The target is a tetratricopeptide repeat protein from Salmonella enterica, possibly a single domain of it. The site lies across several of its helices and the adjoining loops, and the binder is a 64-residue minibinder that meets it with two helices.

Target sequence: NILGYFYLNGKRGIKRDLQKGVQWYELAAAQGNADALINLGEIYYSGTQAPLDYARAFEFFDRAAKMGKSRALNYLAWMYTNGQFVDTDCRKAAELFAQGRTSFADDPHFQVTCEKDRQARAEAVAMREK

Starting binder sequence: SEKEKRKIAKQIKAAEAMLKKLKAELKQAQEASGGGDDDKDLIAFLKMRITNNTSLLASLKAAQ

Predicted starting complex, target first:
């Protein structure tokens, strides 16, 4: 994990190398370190240290979430809420928030977005039936 | 319609109240942070909620 940090940031005489940083974080994940996966997900989600890539961010968050990490579950829930890489799916987002034991029922962004998603899905069902 | 305008106004007030609360919580978390992983998780979580509700507020005000 610490070597992954050094490769991504170019510390202690180690030249910055995104590929090697990813390799070290994946090795840390194989040893049960889900935080390394979250760090990689955040890098691709924010687009600050690497080009923004929601598909890669989703993959890393999904792997960390399967290891039970609440922060990764929350990131996935936000991606389903916002339609980032995946289509908006507010039932899935709510399930992920519940798994992470985060209450977002009173969050205005979630409420407004999910009201629109519910309406859009109802309209799509109505059109398909006629 | 007047019903939709009242709904948007209520949503704007809710987003503004949540942003005030989140910004205060973020300031407290940053001042109390010792740099630990739990502190970093809380700070990142609060920043994401602020970003999302700021975008919501801008969209609601544009729809007025």
């Amino acid at each position: 994990n610490i070597l992954g940090y050094f490769y991504l940031n170019g510390k202690r005489g180690i030249k910055r190398d995104l590929q090697k940083g990813v390799q070290w974080y994946e090795l840390a994940a194989a040893q049960g370190n889900a935080d390394a996966l979250i760090n990689l997900g955040e890098i691709y989600y924010s687009g600050t240290q690497a080009p923004l890539d929601y598909a890669r961010a989703f993959e890393f968050f999904d792997r960390a979430a399967k290891m039970g990490k609440s922060r990764a579950l929350n990131y996935l829930a936000w991606m389903y809420t916002n339609g980032q890489f995946v289509d908006t799916d507010c039932r899935k987002a709510a399930e992920l928030f519940a798994q992470g034991r985060t209450s977002f029922a009173d969050d205005p962004h979630f409420q407004v977005t999910c009201e629109k998603d519910r309406q859009a899905r109802a309209e799509a069902v109505a059109m398909r039936e006629k | 319609s007047e019903k939709e305008k009242r709904k948007i106004a209520k949503q704007i007030k809710a987003a503004e109240a949540m942003l005030k609360k989140l910004k205060a919580e973020l300031k407290q978390a940053q001042e109390a942070s010792g740099g630990g992983d739990d502190d970093k998780d809380l700070i990142a979580f609060l920043k994401m909620r602020i970003t999302n509700n700021t975008s919501l507020l801008a969209s609601l005000k544009a729809a007025q």

The binder's first helix lies against target P108, V112 and E115. Its second runs from target D35 and R71, across the aromatic Y45, Y75 and W78, to D107 and H109. All structures here are models, and every verdict on binding is a prediction drawn from the modelled interface, not a measurement. Each step changes the best design so far, called the incumbent.

The first step, K7->Y, replaces a first-helix lysine that forms a salt bridge with target E115. Computed binding goes down. The tyrosine only grazes target V112 and E115, which probably cannot repay the lost charge pair.

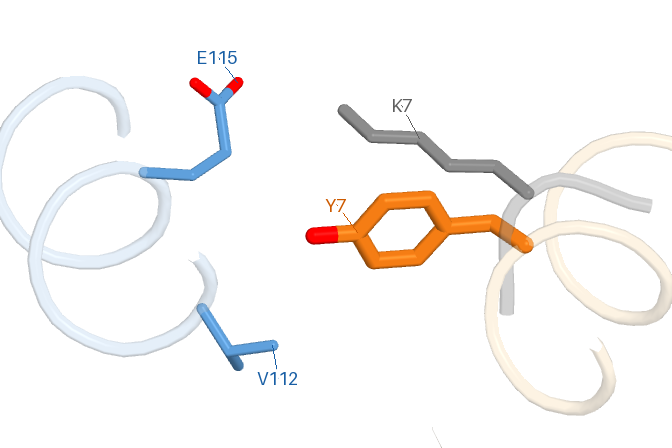
K7->Y beside target V112 and E115, with the old side chain in gray, the new one in orange and target residues in blue. Dashes in these pictures mark polar contacts in a single prediction; only those that persist from model to model count as bonds in the text.

In the second helix, M48->I alters a residue resting against target Y45, Y75 and W78. The change is predicted to be advantageous and enters the incumbent. Isoleucine keeps Y75 and W78 but not Y45, so the gain may come from a shorter, less flexible side chain that is easier to seat.

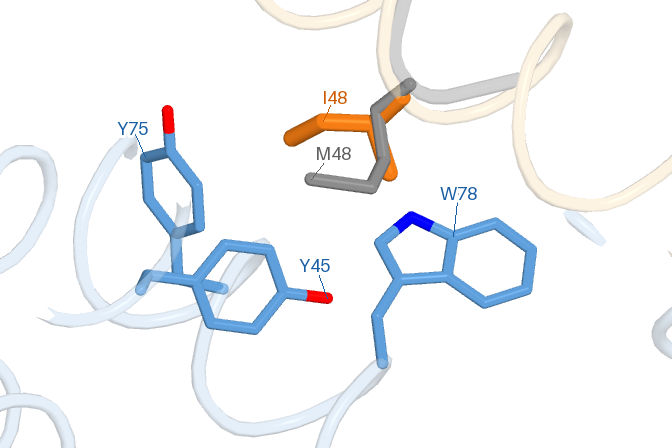
M48->I with target Y45, Y75 and W78.

I48->T then replaces that isoleucine, the neighbor of target Y75 and W78. This design ranks better and becomes the incumbent. Threonine retains only W78, but binder F45 trades target N74 for W78 and F104, and binder D37 pairs with target K69. The smaller residue may let the helix settle differently.

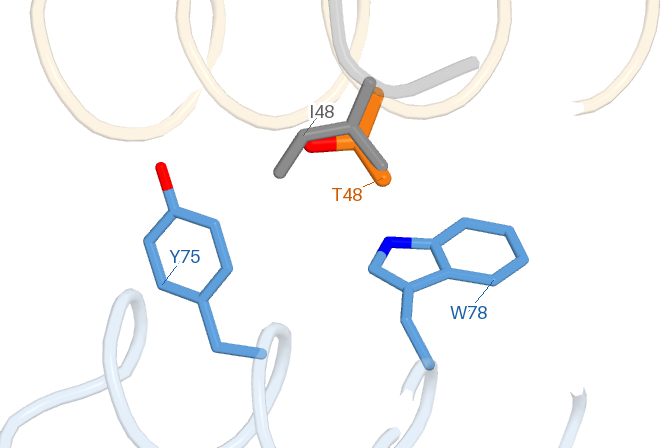
I48->T with target Y75 and W78.

K40->D reverses the charge of a second-helix residue that just brushes target R71. Computed binding goes down sharply. The aspartate is equally peripheral, so its own contacts explain little. The cost may be indirect, since binder D37 loses target K69 and binder F45 loses target W78.

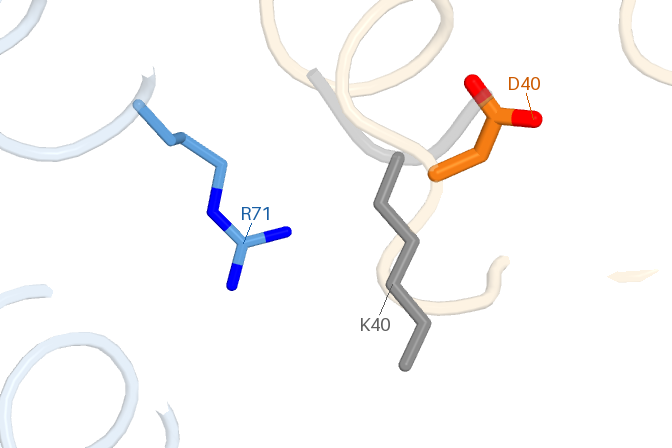
K40->D near target R71.

A15->V enlarges a first-helix alanine at the fringe of target P108. It comes out far behind in the prediction. Valine presses against the proline, and despite new second-helix contacts, binder Q11 and A14 lose target V112 and P108. The added bulk seems to lever the first helix away.

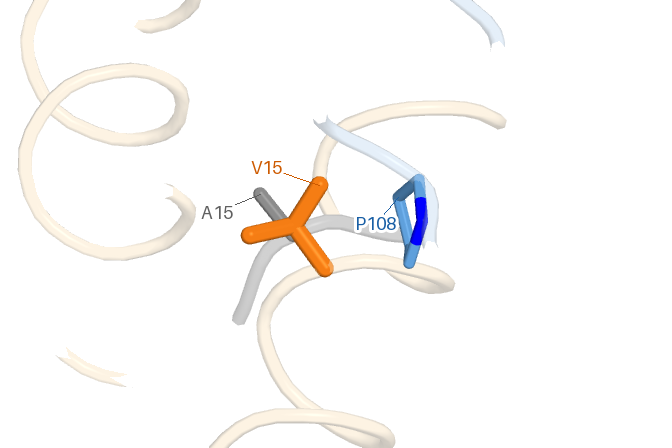
A15->V beside target P108.

The next step combines K7->N, A14->K, M18->L and K40->H. Of the old residues, K7 pairs with target E115, A14 and M18 lie against target P108, and K40 skims target R71. The combination is predicted to be severely damaging. The model cannot place the binder with confidence, so neither new contacts nor a culprit can be identified.

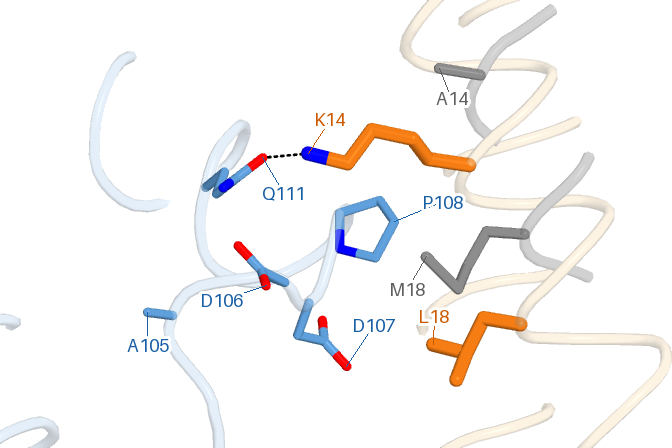
M18->L and A14->K with target A105, D106, D107, P108 and Q111.

M18->A shortens the methionine lying against target P108. The design ranks far worse. Alanine still meets the proline, so the contacts do not explain the drop, though the longer side chain may cover this loop more fully.

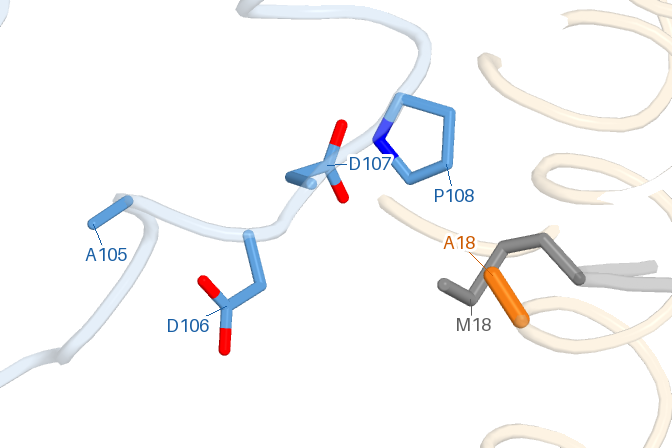
M18->A with target A105, D106, D107 and P108.

F45->L removes a second-helix ring that contacts target W78, T102 and F104. Computed binding goes down steeply. Leucine holds only F104, and although binder D41 gains a salt bridge to target R71, binder D37 loses its bridge to target K69. In this setting, leucine probably fills the aromatic patch less well.

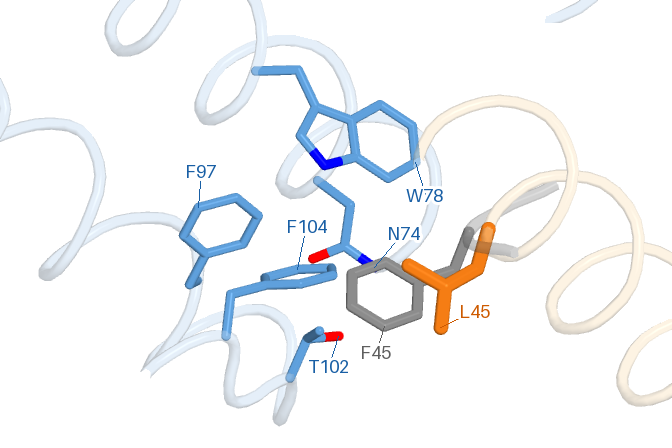
F45->L with target N74, W78, F97, T102 and F104.

Q30->E, D41->E, F45->L and T48->I are then made together. Binder Q30 has no lasting target contact, D41 grazes target S70 and R71, F45 meets target W78, T102 and F104, and T48 rests on target W78. The set comes out ahead in the prediction, and all four changes pass into the incumbent.

Binder E30 stays clear of the target, while E41 reaches target I38 and R71 and forms a salt bridge with K69, albeit near the like-charged D35. Binder L45 now faces target N74 and Y75, and I48 spans target Y45, Y75 and W78. No single change can be credited. Since F45->L alone is predicted to be damaging and isoleucine earlier ranks below threonine at 48, these residues appear to depend on their neighbors.

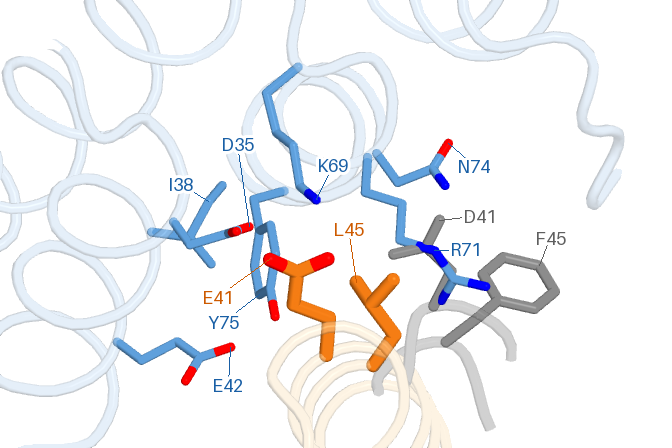
F45->L and D41->E with target D35, I38, E42, K69, R71, N74 and Y75.

N53->A replaces a second-helix asparagine that hydrogen bonds to target D107 and the backbone of target H109. The change is predicted to be damaging. Alanine makes no lasting contact, and the loss of both polar links is the likely cause.

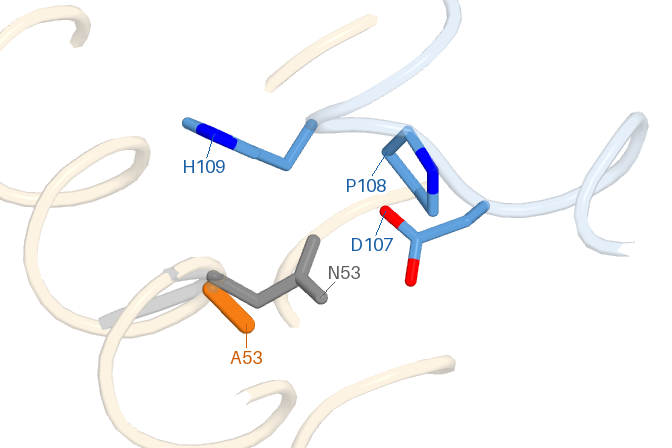
N53->A with target D107, P108 and H109.

One helical turn earlier, R49->E alters an arginine that lies along target W78 and F104 and forms a salt bridge with D107. This ranks worse. Glutamate keeps W78 but sets a negative charge beside D107, presumably turning attraction into repulsion.

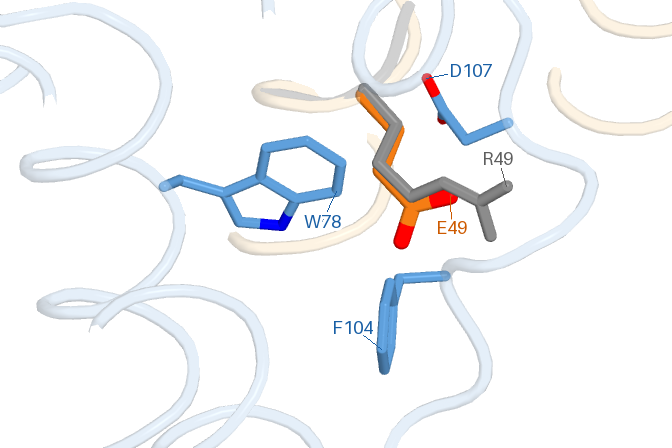
R49->E with target W78, F104 and D107.

R49->H substitutes a ring for the same arginine, with its contacts to target W78, F104 and D107. The predicted damage is large. Histidine touches all three and hydrogen bonds to D107, but makes no salt bridge. Both substitutions suggest that positive charge matters here, though the contacts do not clearly show why histidine fares worse than glutamate.

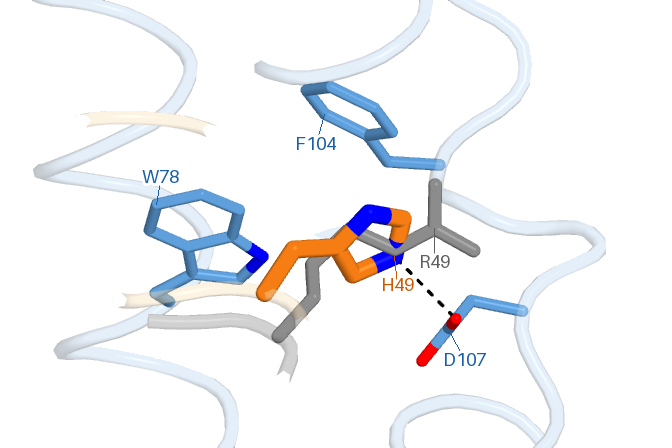
R49->H with target W78, F104 and D107.

L45->A trims the leucine seated against target N74 and Y75. Computed binding goes down. Alanine has no stable contact, and the distant salt bridge from binder K7 to target E115 also disappears. Bulk at 45 probably helps to steady the binder.

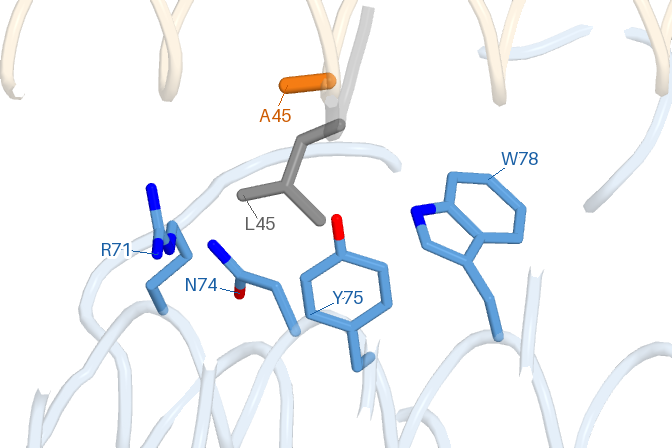
L45->A with target R71, N74, Y75 and W78.

D37->N neutralizes an aspartate that sits against the like-charged target D35. The change is predicted to be tolerated, with no clear gain, and the incumbent stands. Asparagine hydrogen bonds to D35 instead, which suggests that the apparent repulsion costs little.

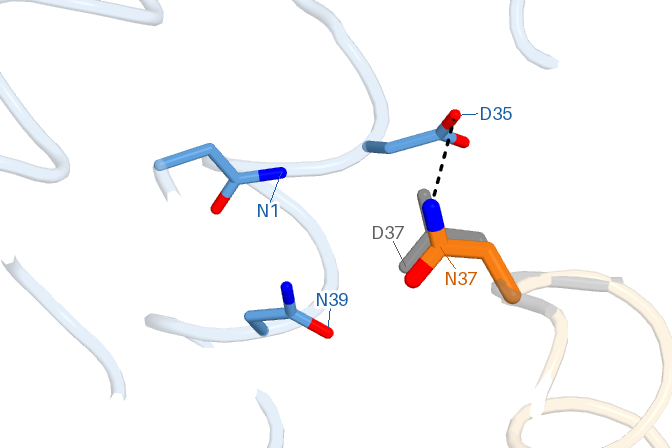
D37->N with target N1, D35 and N39.

N52->T replaces a second-helix asparagine that hydrogen bonds to target N82 and leans on target H109. It comes out well behind in the prediction, a large loss. Threonine keeps H109 but not the bond to N82, probably because its hydroxyl has less reach than the amide.

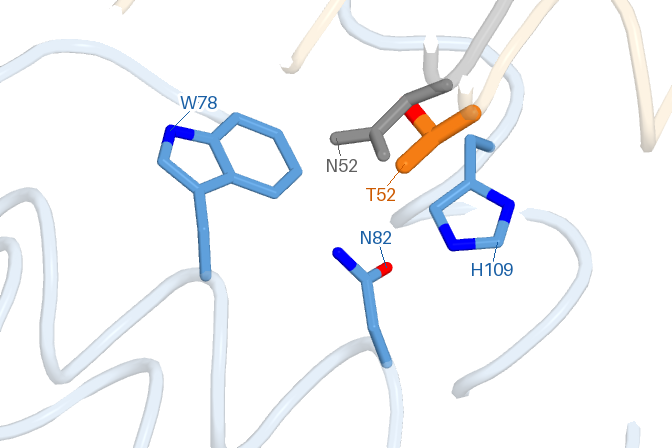
N52->T with target W78, N82 and H109.

K40->R, E41->K, L42->M and R49->P form one step. Binder K40 by now hydrogen bonds to target N39, E41 meets target I38, K69 and R71, L42 brushes target R71, and R49 engages target W78, F104 and D107. The design ranks far worse.

Binder R40 rests on target Y5, and M42 has no lasting contact. Binder K41 pairs with target D35 but lies near the positive K69 and R71. Binder P49 keeps the aromatic contacts, loses the salt bridge and may distort the helix. Any of these could contribute.

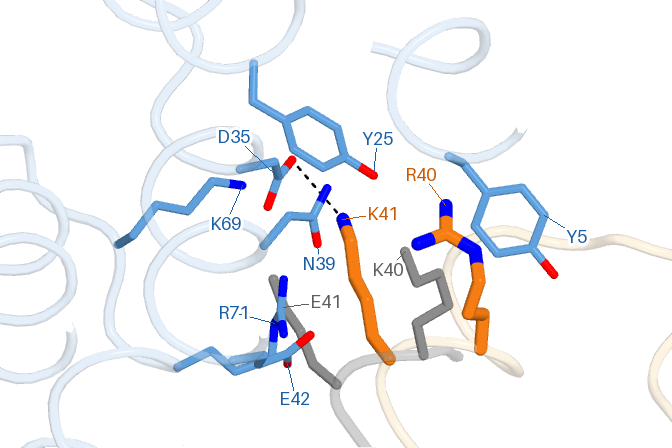
E41->K and K40->R with target Y5, Y25, D35, N39, E42, K69 and R71.

Another step joins A14->Y, E41->I, L42->T and L45->M. Binder A14 touches target P108, E41 meets target I38, K69 and R71, L42 grazes target R71, and L45 lies against target N74 and Y75. Computed binding stays about level, and the incumbent is retained.

Binder Y14 adds a hydrogen bond to the backbone of target D106, T42 adds one to target R71, and M45 keeps the leucine's partners. Binder I41 gives up the salt bridge but touches target I38, R71 and Y75. Gains and losses may simply cancel.

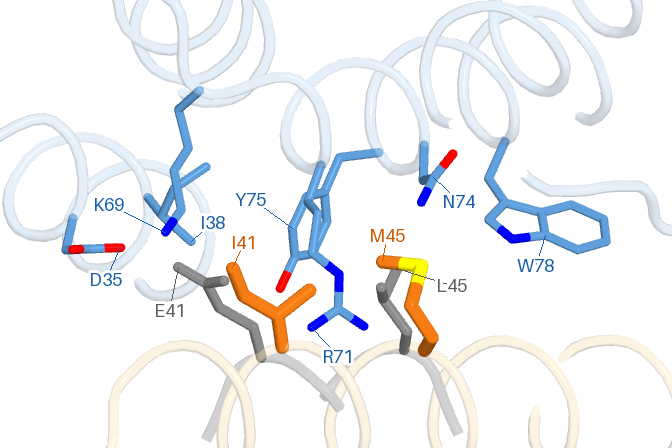
E41->I and L45->M with target D35, I38, K69, R71, N74, Y75 and W78.

A15->W puts a large ring in place of the alanine bordering target P108. The change is predicted to be strongly damaging. Tryptophan contacts target P108 and V112, but the binder shifts, and its K7, Q11 and A14 lose target E115, V112 and P108, respectively. As with valine, there seems to be too little room.

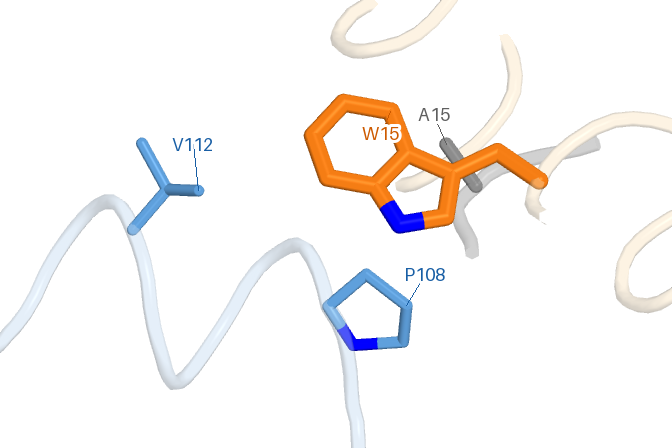
A15->W with target P108 and V112.

D37->T, L42->V, I48->L and N53->E are applied together. Binder D37 touches target D35, L42 skims target R71, I48 spans target Y45, Y75 and W78, and N53 bonds to target D107 and H109. Computed binding goes down heavily. The binder adopts a different pose, with L48 against target R71, N74, Y75 and F104 and the other new residues lacking stable contacts. Losing N53 is a plausible contributor, given the earlier alanine result.

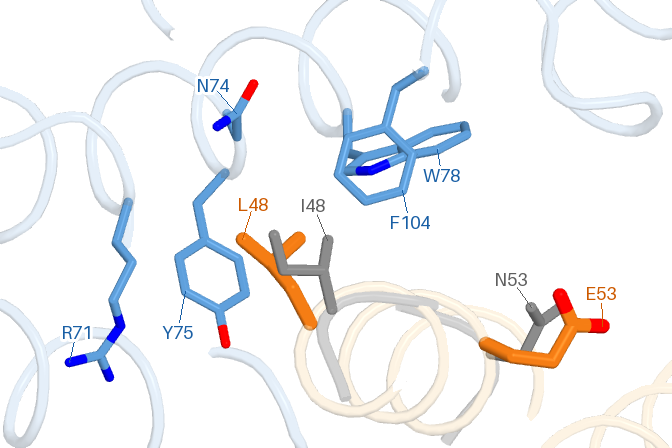
I48->L and N53->E with target R71, N74, Y75, W78 and F104, the old binder being laid onto the new pose.

The best design overall is the incumbent from the ninth step, which differs from the start by Q30->E, D41->E, F45->L and M48->I. It ranks far better than the start in the prediction, and its interface is modelled with confidence.

Final binder sequence: SEKEKRKIAKQIKAAEAMLKKLKAELKQAEEASGGGDDDKELIALLKIRITNNTSLLASLKAAQ

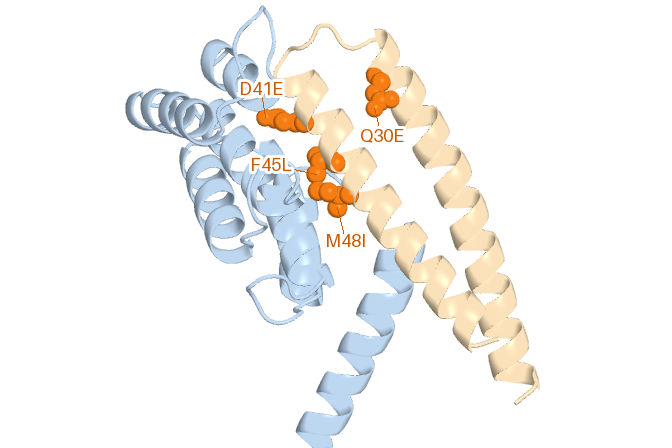
The whole final complex, with the target in pale blue, the binder in pale orange and the side chains that differ from the start as orange spheres.

Against this target, the predictions favor a second helix with both nonpolar bulk and specific polar links. Binder 45 needs a sizeable hydrophobic residue and binder 48 a compact, branched one, chosen together to fit the surface around target Y75 and W78. Arginine is favored at binder 49 for target D107, asparagine at 52 for target N82, and asparagine at 53 for target D107 and the H109 backbone. Binder 37 accepts aspartate or asparagine, and 41 accepts glutamate or isoleucine, each tested only alongside other changes.

In the first helix, the predictions favor lysine at binder 7 opposite target E115, and a small alanine at 15 with a long methionine at 18 around target P108. They argue against added bulk at 15, aspartate at 40, alanine at 18 or 45, and giving up the polar links at 49, 52 and 53.